Biochemist: The target is a putative pterin-4-alpha-carbinolamine dehydratase from Ulvibacterium: MEKLSERTITERLEKFERWQYKDGAIEANFTFKDFREAFSMMTHIAFECEAHNHHPDWTNVYNSLKIRLNTHDAGGVTEKDFQLAHSIEEIIL

The starting minibinder is: MKKFFKGMTPEEFMEEAAKRVLEASGNEEAKTINVSVEEFLKIIEEVGKELGFDSPEEAKEYFLEFFEELREEYRKR

A model of the two together, with the target as the first chain:
């Protein structure tokens, strides 16, 4: 799968207002009411990542979750990253 | 041997899984998770096996039912 051009990424991000293109990945930050909610969301997201066979980088601090997506084999952001980002938003939002 | 899970709620499963994920991250007091998604999943699966689920899919189905209840609770707040 080939990486998307920066122009294509920017156009696709018009529909993903919570995500930005940063340092070769698309990145979003989510804030939950407490750690319990954040953990439950992370668990659901992890199951979804396994179903996609595609795994983001993530960082959790208490009630916050940062998610970064790219495709290492492609050296950049691909359609797989956007497909997973959409699925993650369906879980959280 | 599959023991009945009637004394084990999805909340109890989630609490045990969270405890182990935080231990693996080394940040129990700060409640900070630093393990990869892959390691996170391995821990969830290990807890499920210890609690007597026959497969990861069975544990997932059990947990997803709880997720719907939790989401409804949080939306009403």
């Amino acid at each position: 799968m080939e990486k998307l051009s920066e122009r294509t990424i920017t156009e696709r991000l018009e529909k993903f207002e919570r995500w930005q293109y940063k340092d070769g990945a698309i990145e979003a930050n989510f804030t939950f009411k407490d750690f319990r909610e954040a953990f439950s969301m992370m668990t659901h997201i992890a199951f979804e990542c396994e179903a996609h066979n595609h795994h983001p980088d993530w960082t959790n601090v208490y009630n916050s979750l940062k998610i970064r997506l790219n495709t290492h084999d492609a050296g950049g952001v691909t359609e797989k990253d956007f497909q997973l980002a959409h699925s993650i938003e369906e879980i959280i939002l | 041997m599959k023991k009945f899970f009637k004394g084990m709620t999805p909340e109890e499963f989630m609490e045990e899984a969270a405890k182990r994920v935080l231990e693996a991250s080394g940040n129990e007091e700060a409640k900070t998770i630093n393990v990869s998604v892959e390691e996170f999943l391995k821990i969830i699966e290990e807890v499920g096996k210890e609690l007597g689920f026959d497969s990861p899919e069975e544990a997932k189905e059990y947990f997803l039912e709880f997720f719907e209840e939790l989401r409804e609770e949080y939306r009403k707040r």

Structural biologist: Every structure and binding effect we discuss is computed rather than measured.

Biochemist: True or false: relative to the starting design, P56L would favor binding.

Structural biologist: True, the prediction improves. Pro56, in the binder's third helix, has no steady target contact, whereas leucine just reaches the target's Phe47 and Glu50. Binder Phe67 also picks up Phe47, so the gain may reflect better coverage of that ring. This mutant becomes the parent, the best design so far.

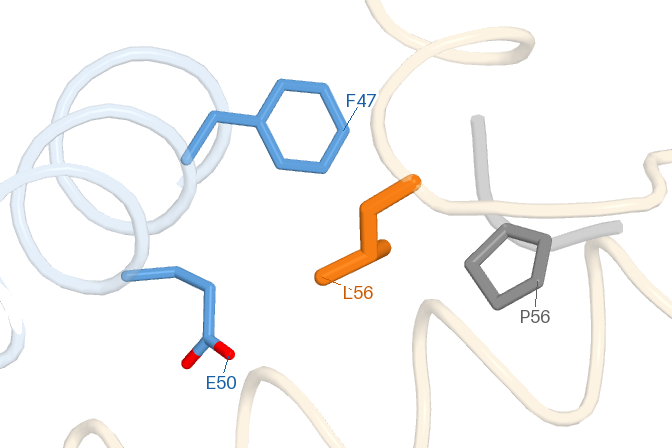
P56L beside target Phe47 and Glu50, with the old side chain gray, the new one orange and target residues blue. These views use one predicted model apiece and draw its polar contacts as dashes; the text counts only contacts that most of the models share.

Biochemist: Do K31E and I33V together disrupt association with the target?

Structural biologist: No, they are predicted to promote it. Both lie in a binder loop. Glu31 keeps lysine's contacts with target Phe35 and Tyr62, including the backbone hydrogen bond to Tyr62. Val33, like isoleucine, meets target Phe35, Phe39, Met42 and Asn60, though with less backbone hydrogen bonding to Asn60. The contacts don't explain the gain, and neither replacement can be credited alone. Both carry forward.

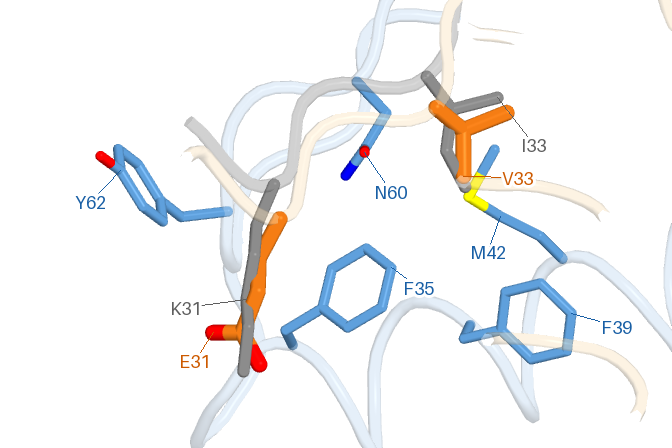
I33V and K31E with target Phe35, Phe39, Met42, Asn60 and Tyr62.

Biochemist: Characterise the effect of F40L with F66Y.

Structural biologist: Strongly unfavorable: predicted binding suffers badly. Phe40, in the binder's second helix, nestles among target Phe39, Met42, Thr43, Ala46 and Trp58, and leucine loses Met42 and Ala46. Tyr66, in the third helix, keeps phenylalanine's contact with target Ser40 and adds a hydrogen bond to it. This mutant cannot separate their effects, and the parent stays.

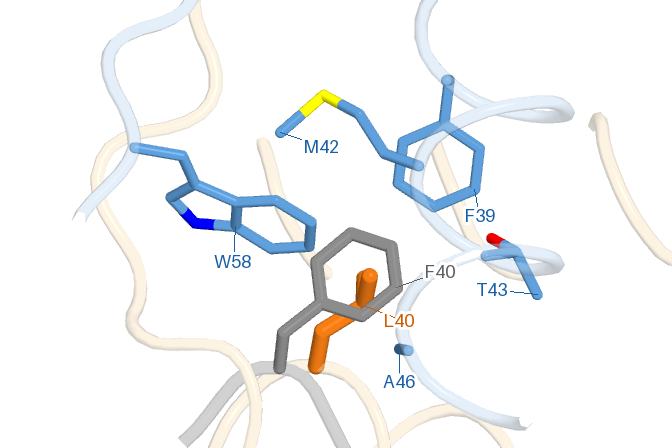
F40L with target Phe39, Met42, Thr43, Ala46 and Trp58.

Biochemist: True or false: F40L alone would favor binding over the parent.

Structural biologist: False; it is predicted to disfavor binding. Leucine again gives up target Met42 and Ala46. It is hydrophobic, but probably too small to fill the hollow that the flat phenyl ring spans. It is not kept.

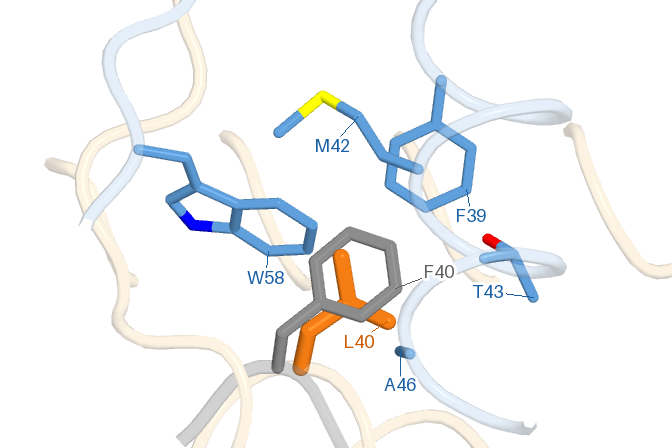
F40L among target Phe39, Met42, Thr43, Ala46 and Trp58.

Biochemist: Does A59R disrupt association?

Structural biologist: No, modelled association improves. Ala59, in the binder's third helix, makes no lasting target contact. Arginine lies against target Phe47, which binder Lys60 releases, and forms a salt bridge with target Glu50. A long side chain with a positive tip plausibly suits an aromatic ring beside an acid. This is the new parent.

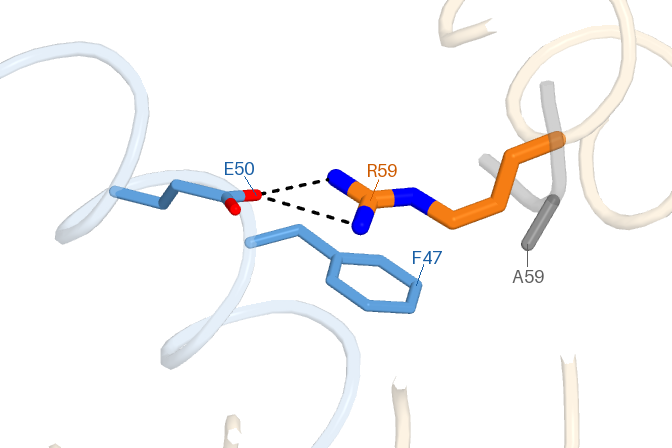
A59R with target Phe47 and Glu50.

Biochemist: What is the effect of F40L on this parent?

Structural biologist: Unfavorable: computed binding suffers. Leucine now holds only target Phe39 and Trp58, losing Thr43 as well as Met42 and Ala46. Arg59 apparently cannot make up for an underfilled hollow, so Phe40 stays.

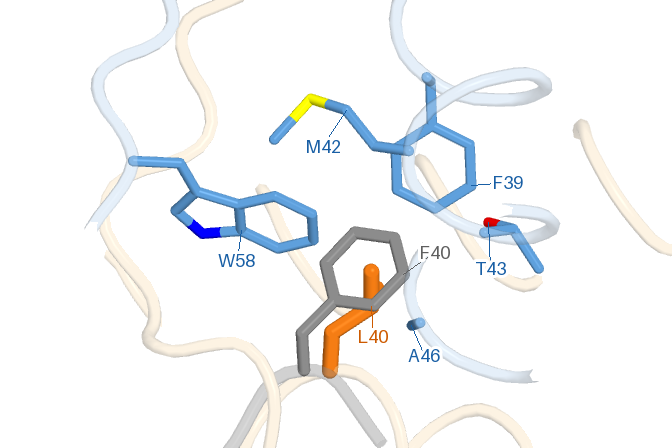
F40L shown against target Phe39, Met42, Thr43, Ala46 and Trp58.

Biochemist: True or false: F66S would favor binding.

Structural biologist: False; predicted binding is much worse. Binder Phe66 rests against target Ser40, while serine finds no stable partner. Binder Met14 and Ile44 also lose target Thr43, which suggests that the ring helps support the surrounding interface. The parent is retained.

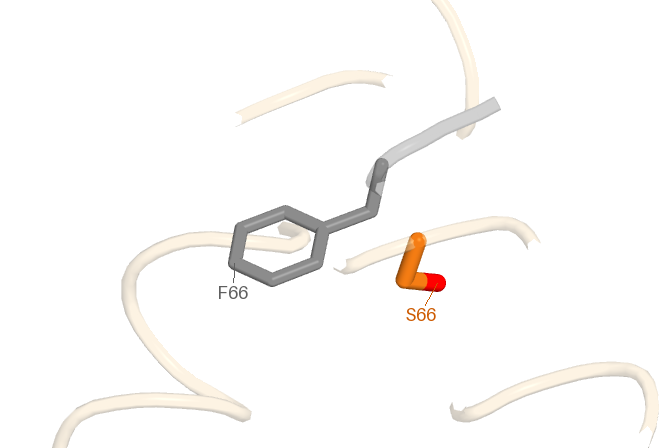
F66S, with the old binder laid onto the new pose and no target residue close enough to draw.

Biochemist: Does F67I disrupt association?

Structural biologist: Yes, severely, in the prediction. From the binder's third helix, Phe67 spans target Thr43, His44 and Phe47. Isoleucine keeps Thr43 and His44 but trades Phe47 for Ser40. A shorter, branched side chain probably cannot replace the contact between aromatic rings. Phe67 remains.

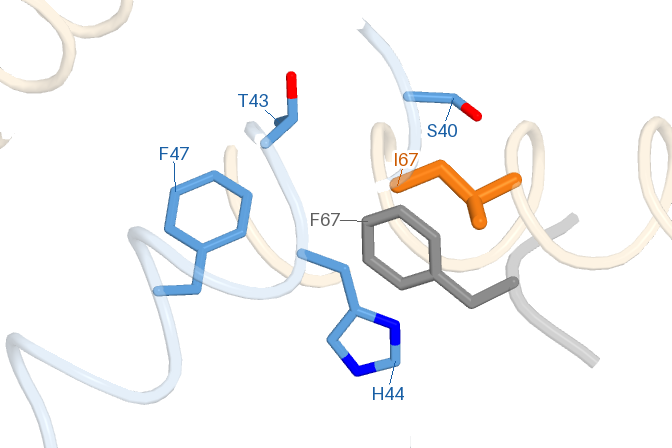
F67I with target Ser40, Thr43, His44 and Phe47.

Biochemist: Characterise the effect of F66Y alone.

Structural biologist: Neutral: predicted binding is about the same. Tyrosine preserves the contact with target Ser40 and adds a hydrogen bond, which may merely replace bonds to water. Taken with the serine result, this suggests that the ring is what matters. The parent is unchanged.

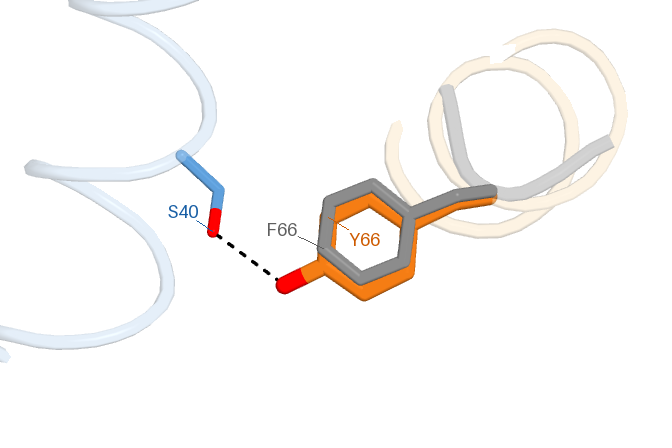
F66Y beside target Ser40.

Biochemist: True or false: V21T with E38K would favor binding.

Structural biologist: False; the pair is expected to weaken binding greatly. Thr21, in the binder's first helix, still meets target Phe39, and Lys38, in the second, still meets target His55. Elsewhere, binder Arg59 loses its salt bridge with target Glu50. A hydroxyl against a hydrophobic ring could be costly, as could the charge reversal, but the two are not separated. Neither is kept.

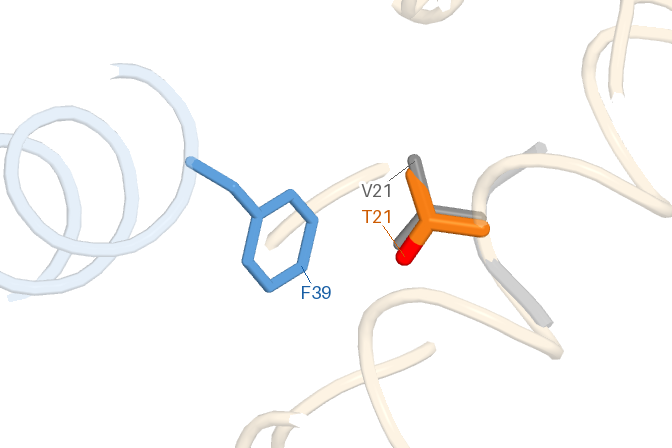
V21T beside target Phe39.

Biochemist: Does A18L disrupt association?

Structural biologist: Yes, modelled association is badly disrupted. Ala18, in the binder's first helix, sits against target Phe39. Leucine reaches target Phe35 too, but binder Ile44 loses target Phe39 and Thr43. The extra bulk may wedge the surfaces apart, so an added contact need not mean a better fit. Alanine stays.

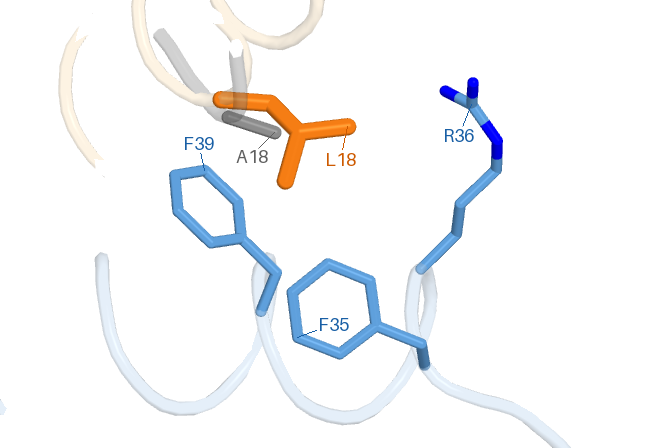
A18L with target Phe35, Arg36 and Phe39.

Biochemist: How would you characterise S36N?

Structural biologist: Neutral: computed binding hardly changes. Serine and asparagine both only graze target Trp58 from the binder's loop, so this peripheral spot seems to accept either polar residue. The parent stands.

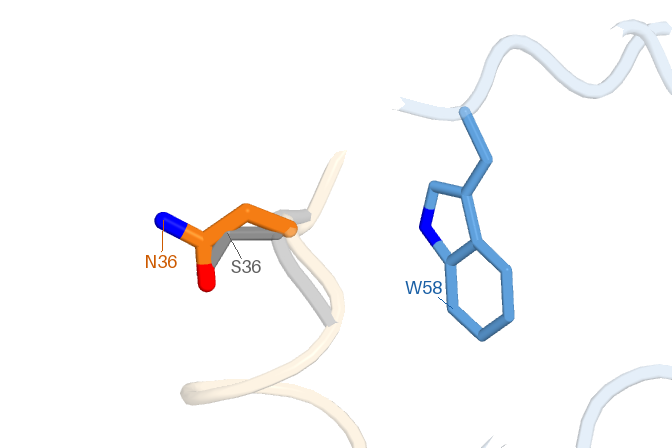
S36N near target Trp58.

Biochemist: True or false: R71E would favor binding.

Structural biologist: False; the prediction worsens. Arg71, in the binder's third helix, touches target Ile91 and hydrogen bonds to the backbone of target Glu90 and Leu93. Glutamate keeps Ile91, meets target Met41 and bonds to target His44, but cannot donate hydrogen bonds to backbone carbonyls. Binder Arg75 takes up some of that bonding, apparently not enough. Arg71 is retained.

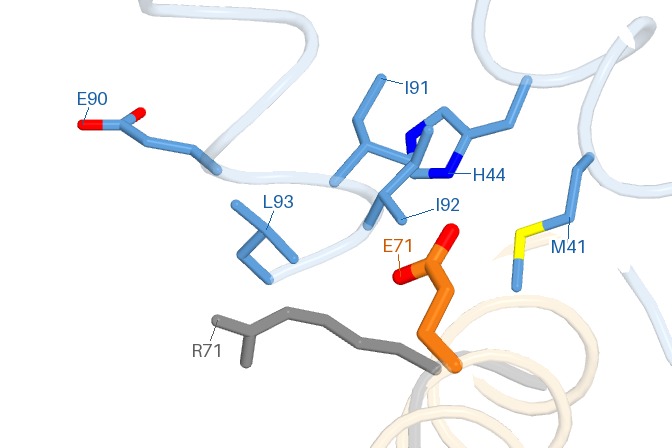
R71E with target Met41, His44, Glu90, Ile91, Ile92 and Leu93.

Biochemist: Does V21L disrupt association?

Structural biologist: Yes, predicted association weakens. Leucine touches target Phe39 just as valine does, but binder Val33 loses its close fit against target Asn60, and binder Val37 loses target Cys49. The longer side chain may nudge its neighbors out of place. It is not adopted.

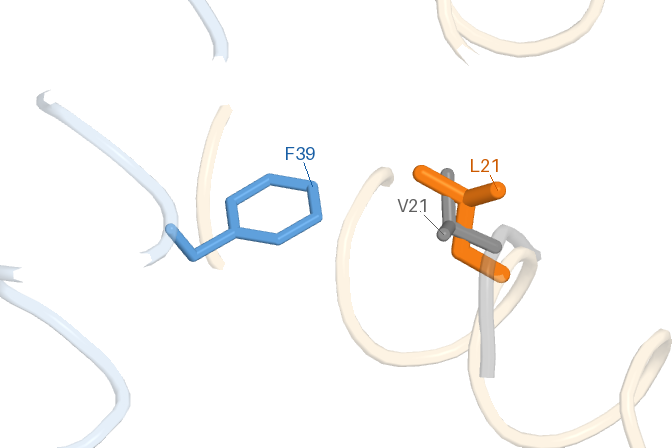
V21L beside target Phe39.

Biochemist: Characterise the effect of A17V with F40L.

Structural biologist: Very unfavorable in the model. Val17, in the binder's first helix, keeps alanine's contact with target Phe39, while Leu40 again loses target Met42 and Ala46. Binder Arg59 also loses its salt bridge. The drop is larger than with F40L alone, hinting that valine adds a cost. The parent stays.

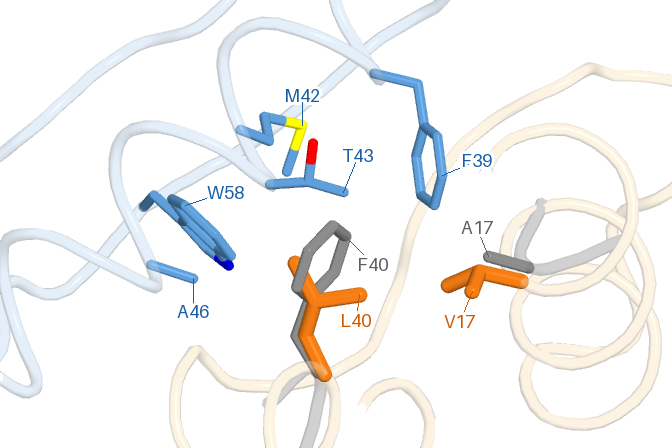
F40L and A17V with target Phe39, Met42, Thr43, Ala46 and Trp58.

Biochemist: True or false: V21Y would favor binding.

Structural biologist: False; it is computed to disfavor binding. Tyrosine extends beyond target Phe39 to Phe35 and Met42 and hydrogen bonds to target Asn60. However, binder Glu31 and Val33 both lose Phe35, and Glu31 loses its backbone bond to target Tyr62. The ring seems to compete with the binder's own loop. Val21 remains.

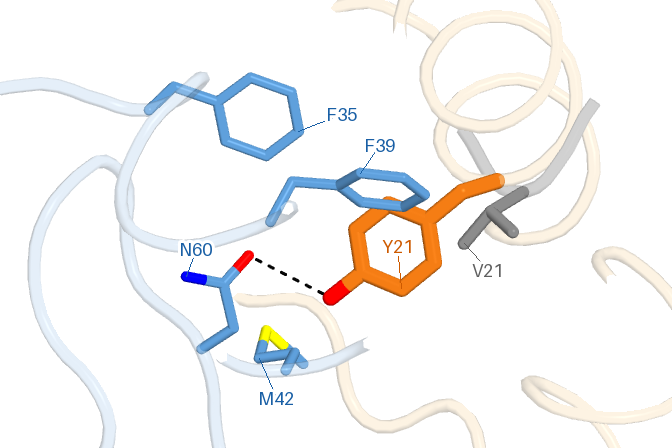
V21Y with target Phe35, Phe39, Met42 and Asn60.

Biochemist: Does A17V alone disrupt association?

Structural biologist: Yes, the predicted loss is large. Valine still touches target Phe39, but binder Met14 loses target Thr43 and binder Leu41 loses target Phe47. Its branched side chain may crowd a tight space, and it suits a helix less well than alanine does. Ala17 stays.

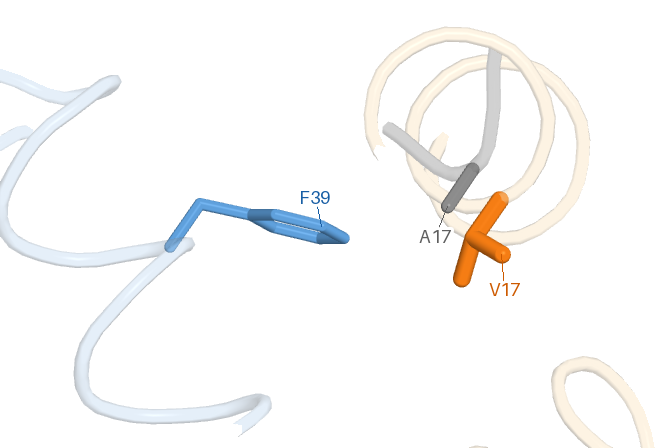
A17V beside target Phe39.

Biochemist: What is the effect of F66Y with F67E?

Structural biologist: Strongly unfavorable for predicted binding. Tyr66 keeps its contact with target Ser40, here without a hydrogen bond. Glu67 touches target Met41 and bonds to target His44, but gives up Phe67's contacts with Thr43 and Phe47. Since F66Y alone is neutral, the likely cause is trading the ring at binder position 67 for a charge. Neither carries forward.

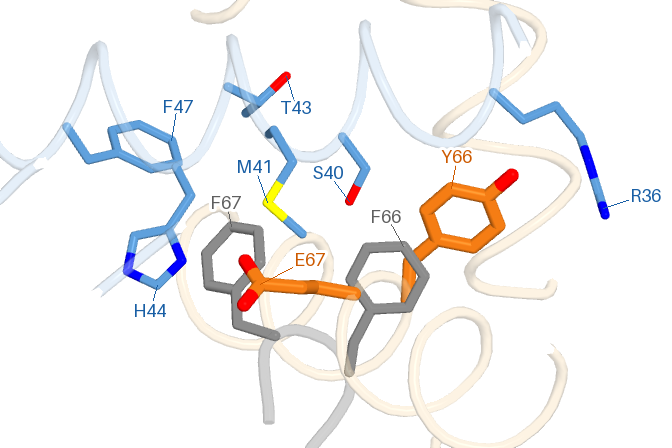
F67E and F66Y with target Arg36, Ser40, Met41, Thr43, His44 and Phe47.

Biochemist: True or false: E31Q would favor binding.

Structural biologist: False; predicted binding is essentially unaffected. Glutamine keeps glutamate's contacts with target Phe35 and Tyr62, including the backbone hydrogen bond, so the negative charge appears dispensable. The parent is unchanged.

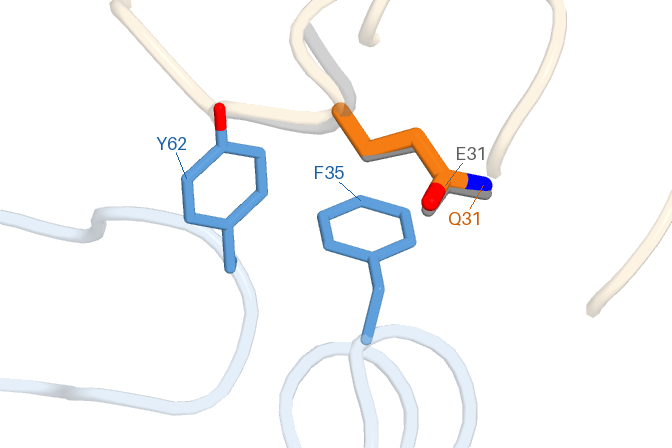
E31Q with target Phe35 and Tyr62.

Biochemist: Which design comes out best overall?

Structural biologist: The one carrying P56L, K31E, I33V and A59R, which is predicted to bind far better than the start, with a confidently modelled interface. Its sequence is: MKKFFKGMTPEEFMEEAAKRVLEASGNEEAETVNVSVEEFLKIIEEVGKELGFDSLEERKEYFLEFFEELREEYRKR

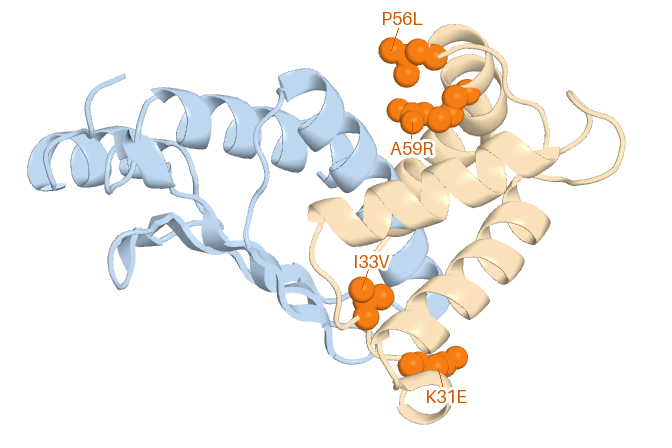
The final complex, with the target pale blue, the binder pale orange and side chains that differ from the start as orange spheres.

Biochemist: What does this target want from a binder?

Structural biologist: The predictions favor aromatic rings along the target helix that runs through Phe39, Thr43 and Phe47. On the binder, that means Phe40 filling the hollow between this helix and target Trp58, Phe67 reaching Phe47, and phenylalanine or tyrosine at 66 over target Ser40. Around target Phe39, they favor small, nonpolar binder residues: Ala17, Ala18 and Val21.

At the edges, they favor binder Arg59 pairing with target Glu50, Leu56 nearby, and Arg71 bonding to the backbone at the target's C-terminal end. The binder loop carrying Glu31 and Val33 supplies backbone hydrogen bonds to the target, and positions 31 and 36 tolerate similar polar residues.

They argue against shrinking the aromatic side chains, putting glutamate at binder position 67 or 71, or adding bulk at 17, 18 or 21, even when it brings new contacts.